# Mutating a nanobody against a Desulfobulbales response regulator

Target, a response regulator from Desulfobulbales (possibly one domain of it): MLAPPPVPFDSETKKTVLTGNEKILVVDDEENLVFMYKEILEELGYTVVSTTSSKAGLDAFRASPEKYDVIITDQTMPHLTGEELAIEMLKIRPEIPIILCTGYSSMLSEKKAQGIGIRKFIMKPVTREKIAIAVREVLDQ

Starting binder, a nanobody (VHH): QVQLQESGGGLVQPGGSLRLSCAASGTDDLSYSMGWYRQAPGKERELVASIYDDGGTYYAESVEGRFTISRDNVKNTLYLQMNSLKPEDTAMYYCRDRDRDSWGQGTQVTVSS

Here is the predicted structure of the unmutated complex.
Amino acid sequence: MLAPPPVPFDSETKKTVLTGNEKILVVDDEENLVFMYKEILEELGYTVVSTTSSKAGLDAFRASPEKYDVIITDQTMPHLTGEELAIEMLKIRPEIPIILCTGYSSMLSEKKAQGIGIRKFIMKPVTREKIAIAVREVLDQ
Amino acid sequence: QVQLQESGGGLVQPGGSLRLSCAASGTDDLSYSMGWYRQAPGKERELVASIYDDGGTYYAESVEGRFTISRDNVKNTLYLQMNSLKPEDTAMYYCRDRDRDSWGQGTQVTVSS
């Protein structure tokens, strides 16, 4: 009883991954992760500045605080944790959307981070879908 | 007190290269955070590049891809390799120990056609 319709179902109902054209600063001390995040986000249309150093990330932000639309940072990094980096950036631009990537989270740690001003969490492993959704959520609120 | 001495500045044609050096003395090592700054006539001093002991670097957008900061922790020397120089790179260049907040005397870079 019946052939599927001639129009491909998956081309009409398939959810496309959300895209954008904003500028993103990515900070993660693991080179392979930074490379992967940069490639994913550039494929989604974003302009990406990335670094493996929390301190160099802060230098980049201080030099041009208004040029970034969202910050994506790992939590566990030498010298400044993602939360510590976020605190410094929010002193400069209190409204900057900051997404925190973490390998583990509890209700208490998430509440603390929200109190600091962090807008969104991504649980590792970070997938194309997770990062695409998170970026649009903080930018389109 | 840490003392910083820059060298390697000079006159160069557009498209040319220069390598700046900054020798640190009065200390056992370069600090964790080191940087190169520049100041063109009539402009504010700006951060050109920074480097951290963990290998992290930052470059100003105007120099990224053309300049390379590096450090030799054995010789206590900071470097700035400047390639594809443009007239707008003309400035006095300063080395800074950012943790000790110490500055060198500066070395002039002039790029003229």
């Amino acid at each position: 009883m019946l052939a599927p319709p001639p129009v491909p179902f998956d081309s009409e109902t398939k959810k496309t991954v959300l895209t954008g054209n904003e500028k993103i600063l990515v900070v993660d001390d693991e080179e392979n992760l930074v490379f992967m995040y940069k490639e994913i986000l550039e494929e989604l249309g974003y302009t990406v500045v990335s670094t493996t150093s929390s301190k160099a990330g802060l230098d980049a932000f201080r030099a041009s605080p208004e040029k970034y639309d969202v910050i994506i940072t790992d939590q566990t990094m030498p010298h400044l944790t993602g939360e510590e980096l976020a605190i410094e950036m929010l002193k400069i631009r209190p409204e900057i959307p900051i997404i925190l990537c973490t390998g583990y989270s509890s209700m208490l740690s998430e509440k603390k981070a929200q109190g600091i001003g962090i807008r969104k969490f991504i649980m590792k492993p970070v997938t194309r879908e997770k990062i695409a959704i998170a970026v649009r959520e903080v930018l389109d609120q | 007190q840490v003392q910083l001495q820059e060298s390697g500045g000079g006159l160069v044609q557009p498209g040319g290269s220069l390598r700046l050096s900054c020798a640190a003395s009065g200390t056992d090592d370069l600090s964790y955070s080191m940087g190169w700054y520049r100041q063109a006539p009539g402009k504010e001093r700006e951060l050109v590049a920074s480097i951290y002991d963990d290998g992290g670097t930052y470059y100003a957008e105007s120099v990224e891809g053309r300049f390379t900061i590096s450090r030799d922790n054995v010789k206590n020397t900071l470097y700035l390799q400047m390639n594809s120089l443009k007239p707008e790179d003309t400035a006095m260049y300063y080395c800074r120990d950012r943790d000790r907040d110490s500055w060198g005397q500066g070395t002039q870079v002039t790029v003229s056609s």

The site comprised the target's helical residues K55, A56, D59, A60 and A63 and its loop residues S53, K67 and H79. Numbering runs sequentially along each chain and follows no antibody scheme. All structures and binding effects here were computed rather than measured, and could be mistaken.

At the start, the acidic target D59 was surrounded by the binder's framework L47, its CDR2 residues S50, Y52 and Y58, and its CDR3 residue R98. Binder Y32, in CDR1, lay against target K55 and H79, and binder E61, in the framework, formed a salt bridge with target K67. Each design mutated the best binder so far, called the baseline, and was compared with it.

## 1. Y52A/R98N

The predicted outcome of Y52A/R98N was a large loss of binding. Binder Y52 had packed against target K55 and A56 and hydrogen-bonded to target D59 and the K55 backbone, while binder R98 had formed a salt bridge with that aspartate. The mutations removed the ring, hydroxyl and positive charge together, and no reliable complex emerged. Their separate effects could not be told apart.

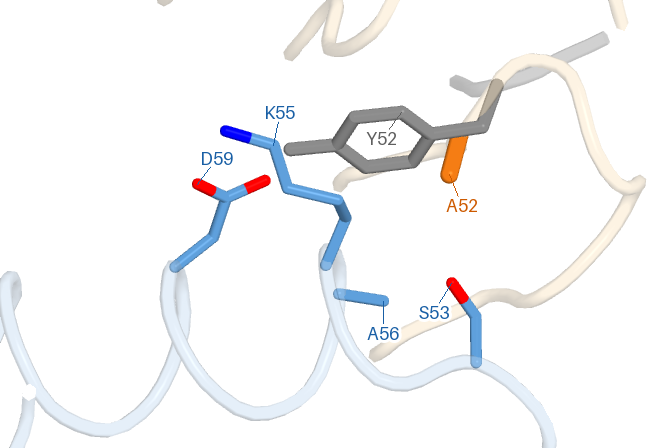
Y52A is shown with the old side chain in gray, the new one in orange, and target S53, K55, A56 and D59 in blue. These views use one predicted model apiece and draw its polar contacts as dashes; the description keeps to bonds found in a majority of the models.

## 2. Y52H

Introduced alone, Y52H was a major setback for modelled binding. Histidine is aromatic and can hydrogen-bond, but it is shorter and more polar than tyrosine. It probably could not cover target K55 and A56 while reaching D59, although the binder's placement was too uncertain to show this.

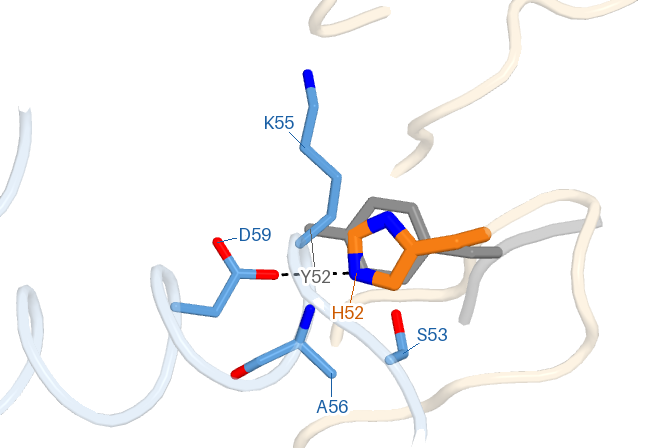
Y52H is shown with target S53, K55, A56 and D59.

## 3. Y32R

Y32R left the binder's predicted hold on the target far looser. The tyrosine had rested against target K55 and H79 and hydrogen-bonded to the histidine, whereas arginine gave no dependable binding geometry. A flexible cation was probably a poor substitute for a flat ring beside a lysine.

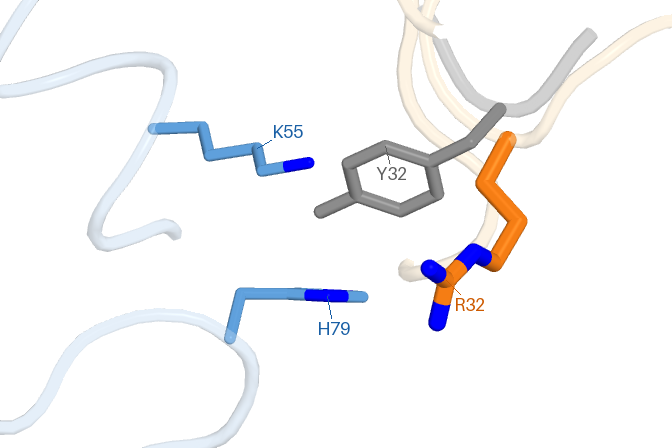
Y32R is shown with target K55 and H79.

## 4. S50N/Y52Q

Computed binding after S50N/Y52Q was much weaker. Both original hydroxyls had hydrogen-bonded to target D59. Amides can also donate hydrogen bonds, but these differed in reach and supplied no ring to lie against target K55 and A56. Either mutation, or both, could explain why no credible interface formed.

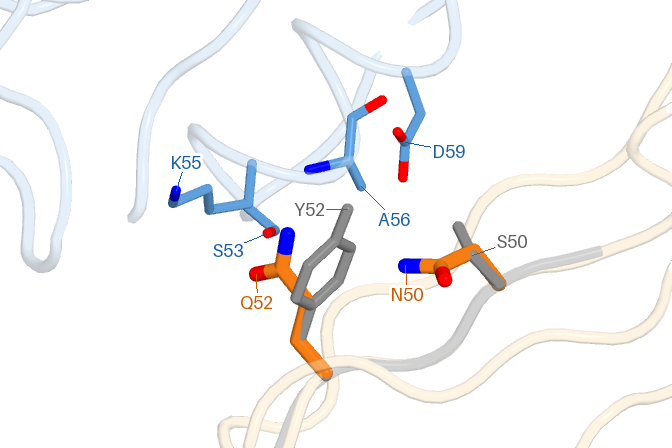
S50N/Y52Q is laid onto the baseline's pose beside target S53, K55, A56 and D59.

## 5. T57F/Y58F

For predicted binding, T57F/Y58F was beneficial, and it became the baseline. Binder F58 kept the tyrosine's packing against target D59, A60 and A63, suggesting that this alanine-rich patch had no need of a hydroxyl. Nearby in CDR2, T57 had grazed target T51 and A56, and F57 grazed only A56. The contacts did not clearly explain the gain, and neither mutation could be credited alone.

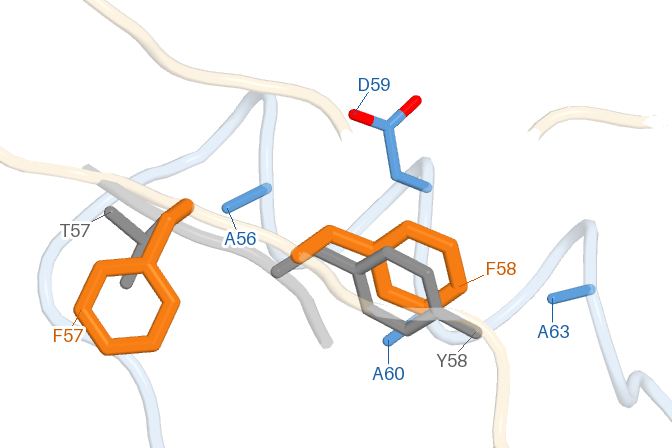
T57F/Y58F is shown with target A56, D59, A60 and A63.

## 6. Y32K

Applied to the new baseline, Y32K strongly disfavored binding in the prediction. Binder Y32 had been packing against target H79, and the lysine variant could not be placed reliably. As with arginine, the likely costs were a lost ring and a positive charge near target K55.

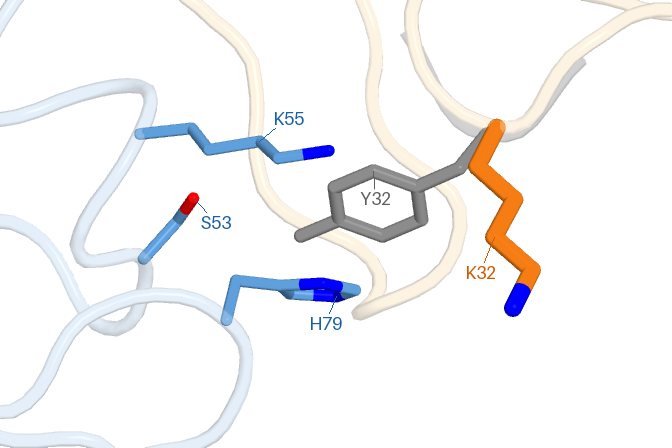
Y32K is shown with target S53, K55 and H79.

## 7. Y52I

The computed result of Y52I was a steep loss of binding. No trustworthy complex replaced the tyrosine's contacts with target K55, A56 and D59. Isoleucine is hydrophobic but has neither a flat face nor a hydroxyl, so nonpolar bulk alone appeared insufficient here.

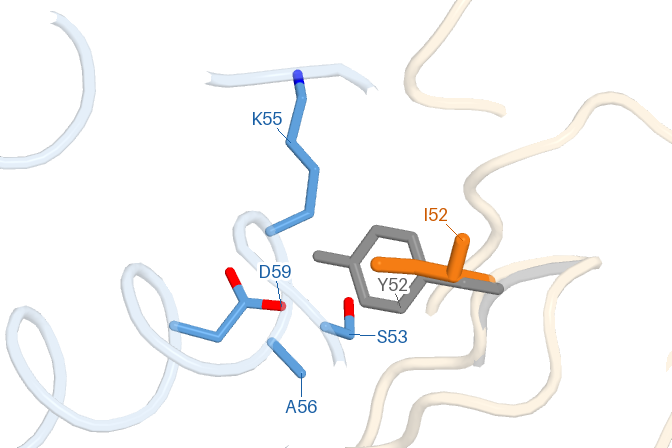
Y52I is laid onto the baseline's pose beside target S53, K55, A56 and D59.

## 8. S33G

Introduced into CDR1, S33G improved predicted binding and was carried forward. Neither serine nor glycine made lasting contact with the target, and binder Y52 lost its hydrogen bond to the backbone of target K55, so the contacts did not account for the gain. Glycine may have let the loop settle more easily around binder Y32.

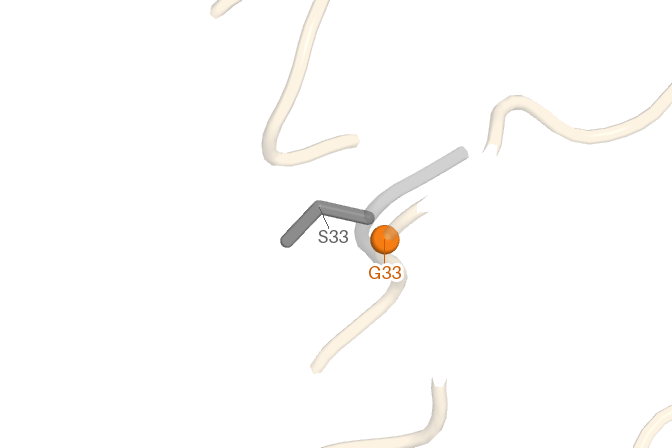
S33G is shown with no target residue near enough to be drawn.

## 9. F58H

F58H left the modelled hold much looser than the baseline's. Phenylalanine had covered target D59, A60 and A63, while histidine yielded no well-defined interface. Its smaller, polar ring was probably a poor match for alanine methyl groups, which offer no hydrogen-bond partners.

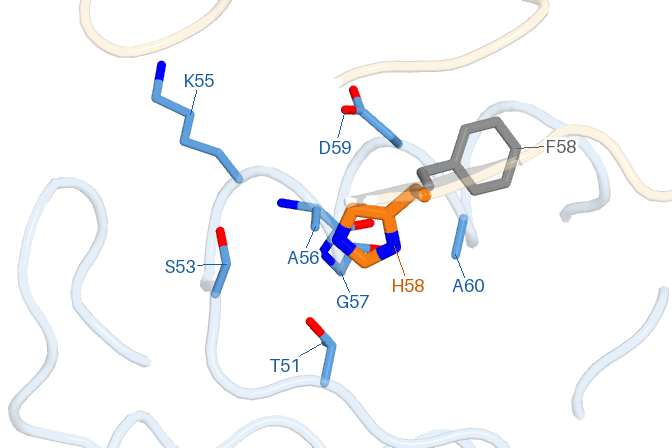
F58H is laid onto the baseline's pose among target residues including K55, A56, D59 and A60.

## 10. F58V

Binding after F58V was predicted to be far weaker. Valine kept the position nonpolar, yet the binder found no convincing placement. The short, branched side chain presumably could not span target D59, A60 and A63 as the phenyl ring had.

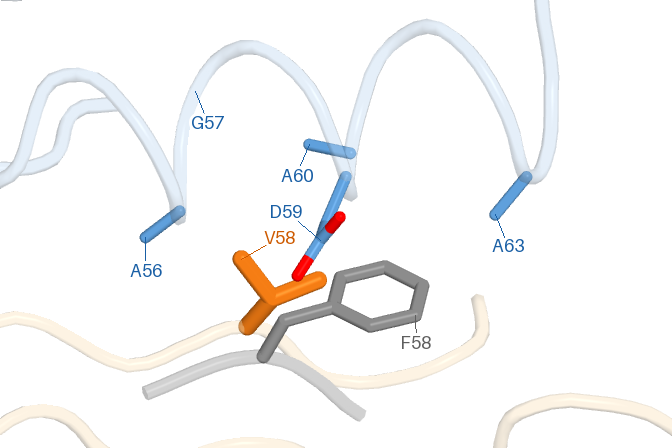
F58V is shown with target A56, G57, D59, A60 and A63.

## 11. R98K

R98K was beneficial for computed binding and joined the baseline. Arginine had formed a salt bridge with target D59 but also sat close to the positively charged target R62. Lysine kept the bridge without that close approach, and binder Y52 gained packing against target D59. Reduced repulsion and a snugger fit around the aspartate were plausible reasons for the gain.

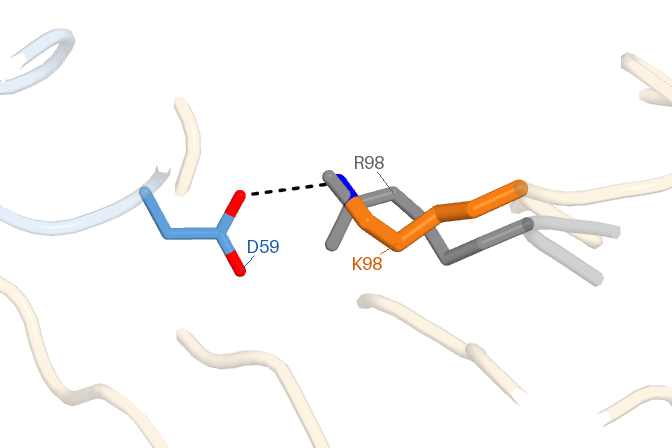
R98K is shown with target D59.

## 12. Y52G

Applied to this baseline, Y52G was predicted to disfavor binding heavily. Tyrosine had packed against target K55, A56 and D59 and hydrogen-bonded to the aspartate. Glycine has no side chain to do either job, which probably explained the lack of a reliable complex.

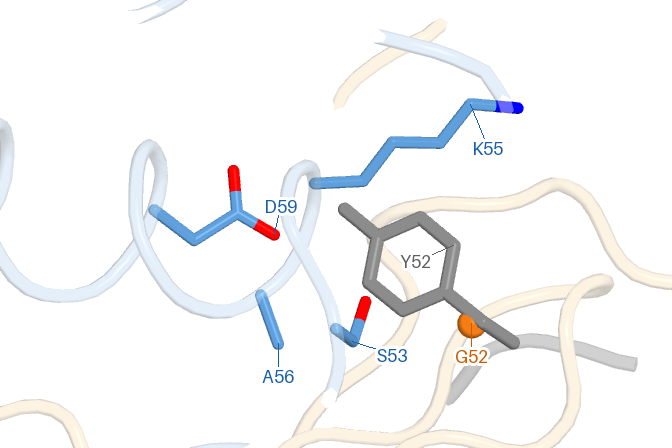
Y52G is shown with target S53, K55, A56 and D59.

## 13. S50T/Y52N

The expected outcome of S50T/Y52N was a large drop in binding. Both positions had hydrogen-bonded to target D59, and the new contacts were too uncertain to assign. Threonine kept a hydroxyl but added a methyl, while asparagine gave up the tyrosine's ring and reach. Losing binder Y52 may have been enough, but the effect of S50T was not isolated.

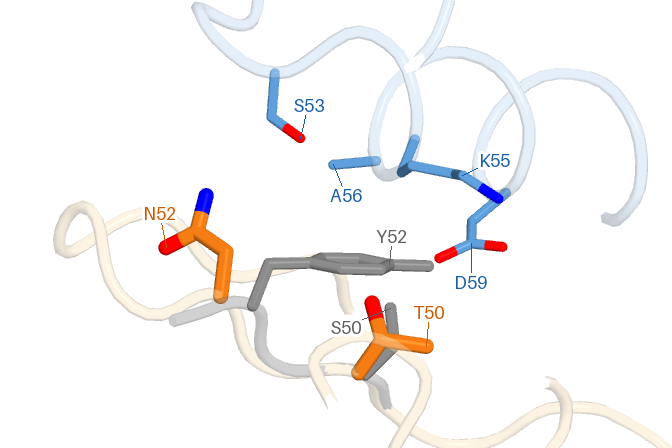
S50T/Y52N is laid onto the baseline's pose beside target S53, K55, A56 and D59.

## 14. D54L

Introduced into CDR2, D54L was a severe setback for predicted binding. The aspartate had only brushed target S53 and H79, yet with leucine the binder had no dependable placement. Such light contacts did not explain so large an effect, though a hydrophobic group may have suited this polar edge poorly.

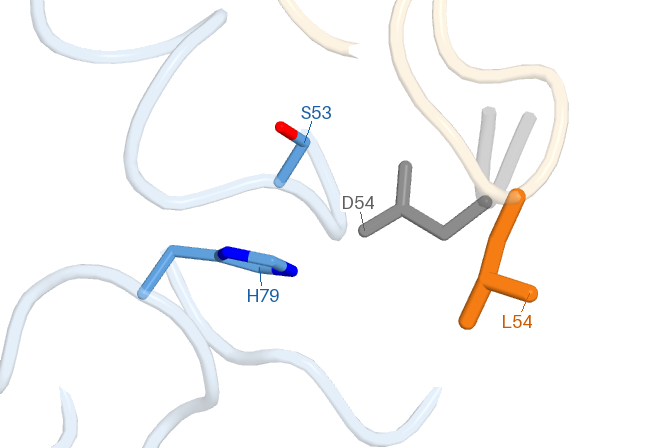
D54L is laid onto the baseline's pose beside target S53 and H79.

## 15. D54S

D54S left the computed hold on the target far looser. Although small and polar, serine also gave no credible complex, so leucine's greasy bulk could not be the whole explanation. The aspartate's charge or its influence on CDR2 shape may have mattered more than its glancing contacts with target S53 and H79.

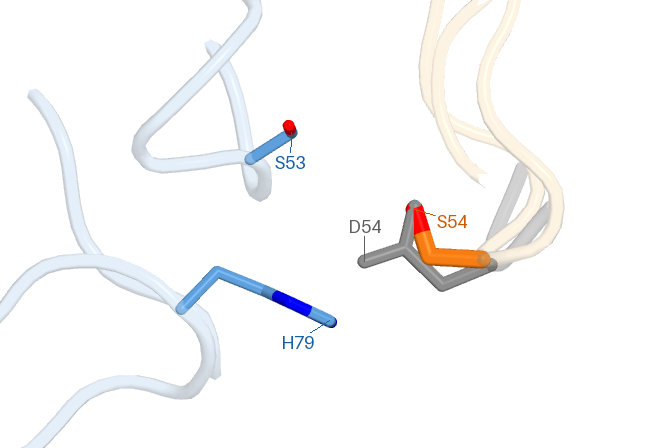
D54S is laid onto the baseline's pose beside target S53 and H79.

## 16. F58M

Modelled binding after F58M was much weaker. Methionine still packed against target D59 and A60 but lost the ring's contact with target A63. Together with the histidine and valine results, this suggested that the patch favored a broad, rigid, nonpolar face.

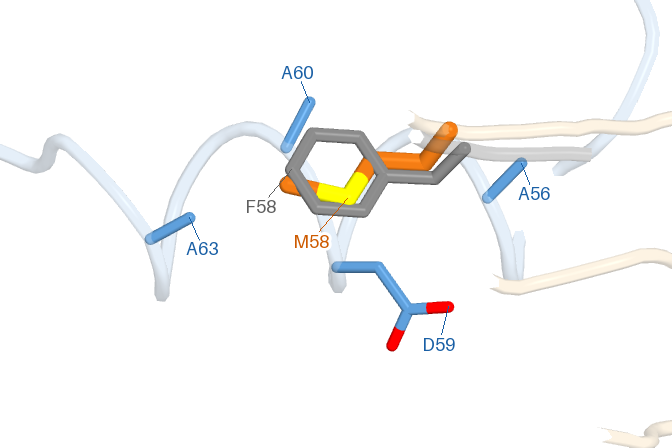
F58M is shown with target A56, D59, A60 and A63.

## 17. Y32W/D99N

For predicted binding, Y32W/D99N was essentially inconsequential, and the baseline was kept. Tryptophan lay against target K55 and H79 as tyrosine had. In CDR3, D99 had skimmed target K55, whereas N99 made no persistent contact. Binder D53 gained a hydrogen bond to target H79, and binder D54 gained a hydrogen bond and packing with target S53. These additions brought no clear net benefit, perhaps because removing a negative charge near target K55 offset them.

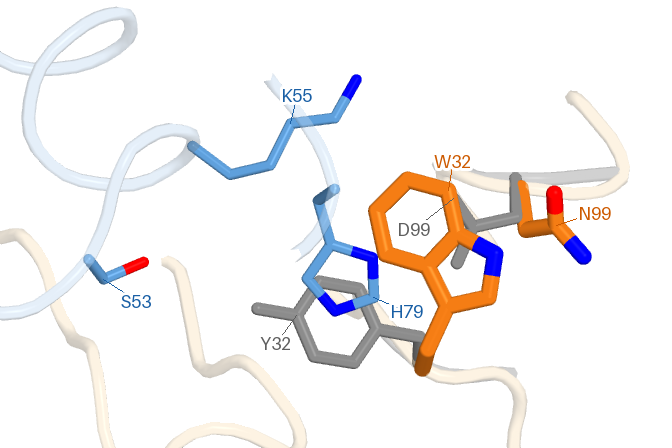
Y32W/D99N is shown with target S53, K55 and H79.

## The best design and what the target favors

The best binder was design 11, which carried S33G/T57F/Y58F/R98K. It was predicted to bind far better than the starting nanobody, and its interface was modelled with confidence.

Final sequence: QVQLQESGGGLVQPGGSLRLSCAASGTDDLSYGMGWYRQAPGKERELVASIYDDGGFFYAESVEGRFTISRDNVKNTLYLQMNSLKPEDTAMYYCRDKDRDSWGQGTQVTVSS

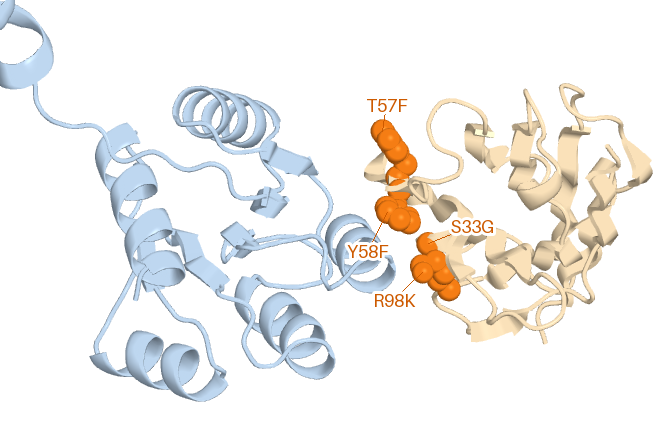
The whole final complex is shown with the target in pale blue, the binder in pale orange, and the side chains that differ from the start as orange spheres.

The predictions favored a binder built around target D59, with packing from binder L47, hydrogen bonds from S50 and Y52, and a salt bridge from position 98. Lysine was preferred to arginine there, probably because it stayed clear of target R62.

Aromatic side chains carried the surrounding interface. Binder position 52 favored tyrosine over histidine, isoleucine or glycine against target K55, A56 and D59. Position 58 favored a six-membered ring spanning target D59, A60 and A63. Position 32 suited tyrosine against target K55 and H79, with tryptophan tolerated alongside D99N. Outside the main contacts, the predictions favored keeping binder D54 and placing glycine at 33, while F57 was supported only together with F58.

The changes to avoid, by these predictions, were a positive charge at binder position 32, a smaller or nonaromatic side chain at 52 or 58, and leucine or serine at 54.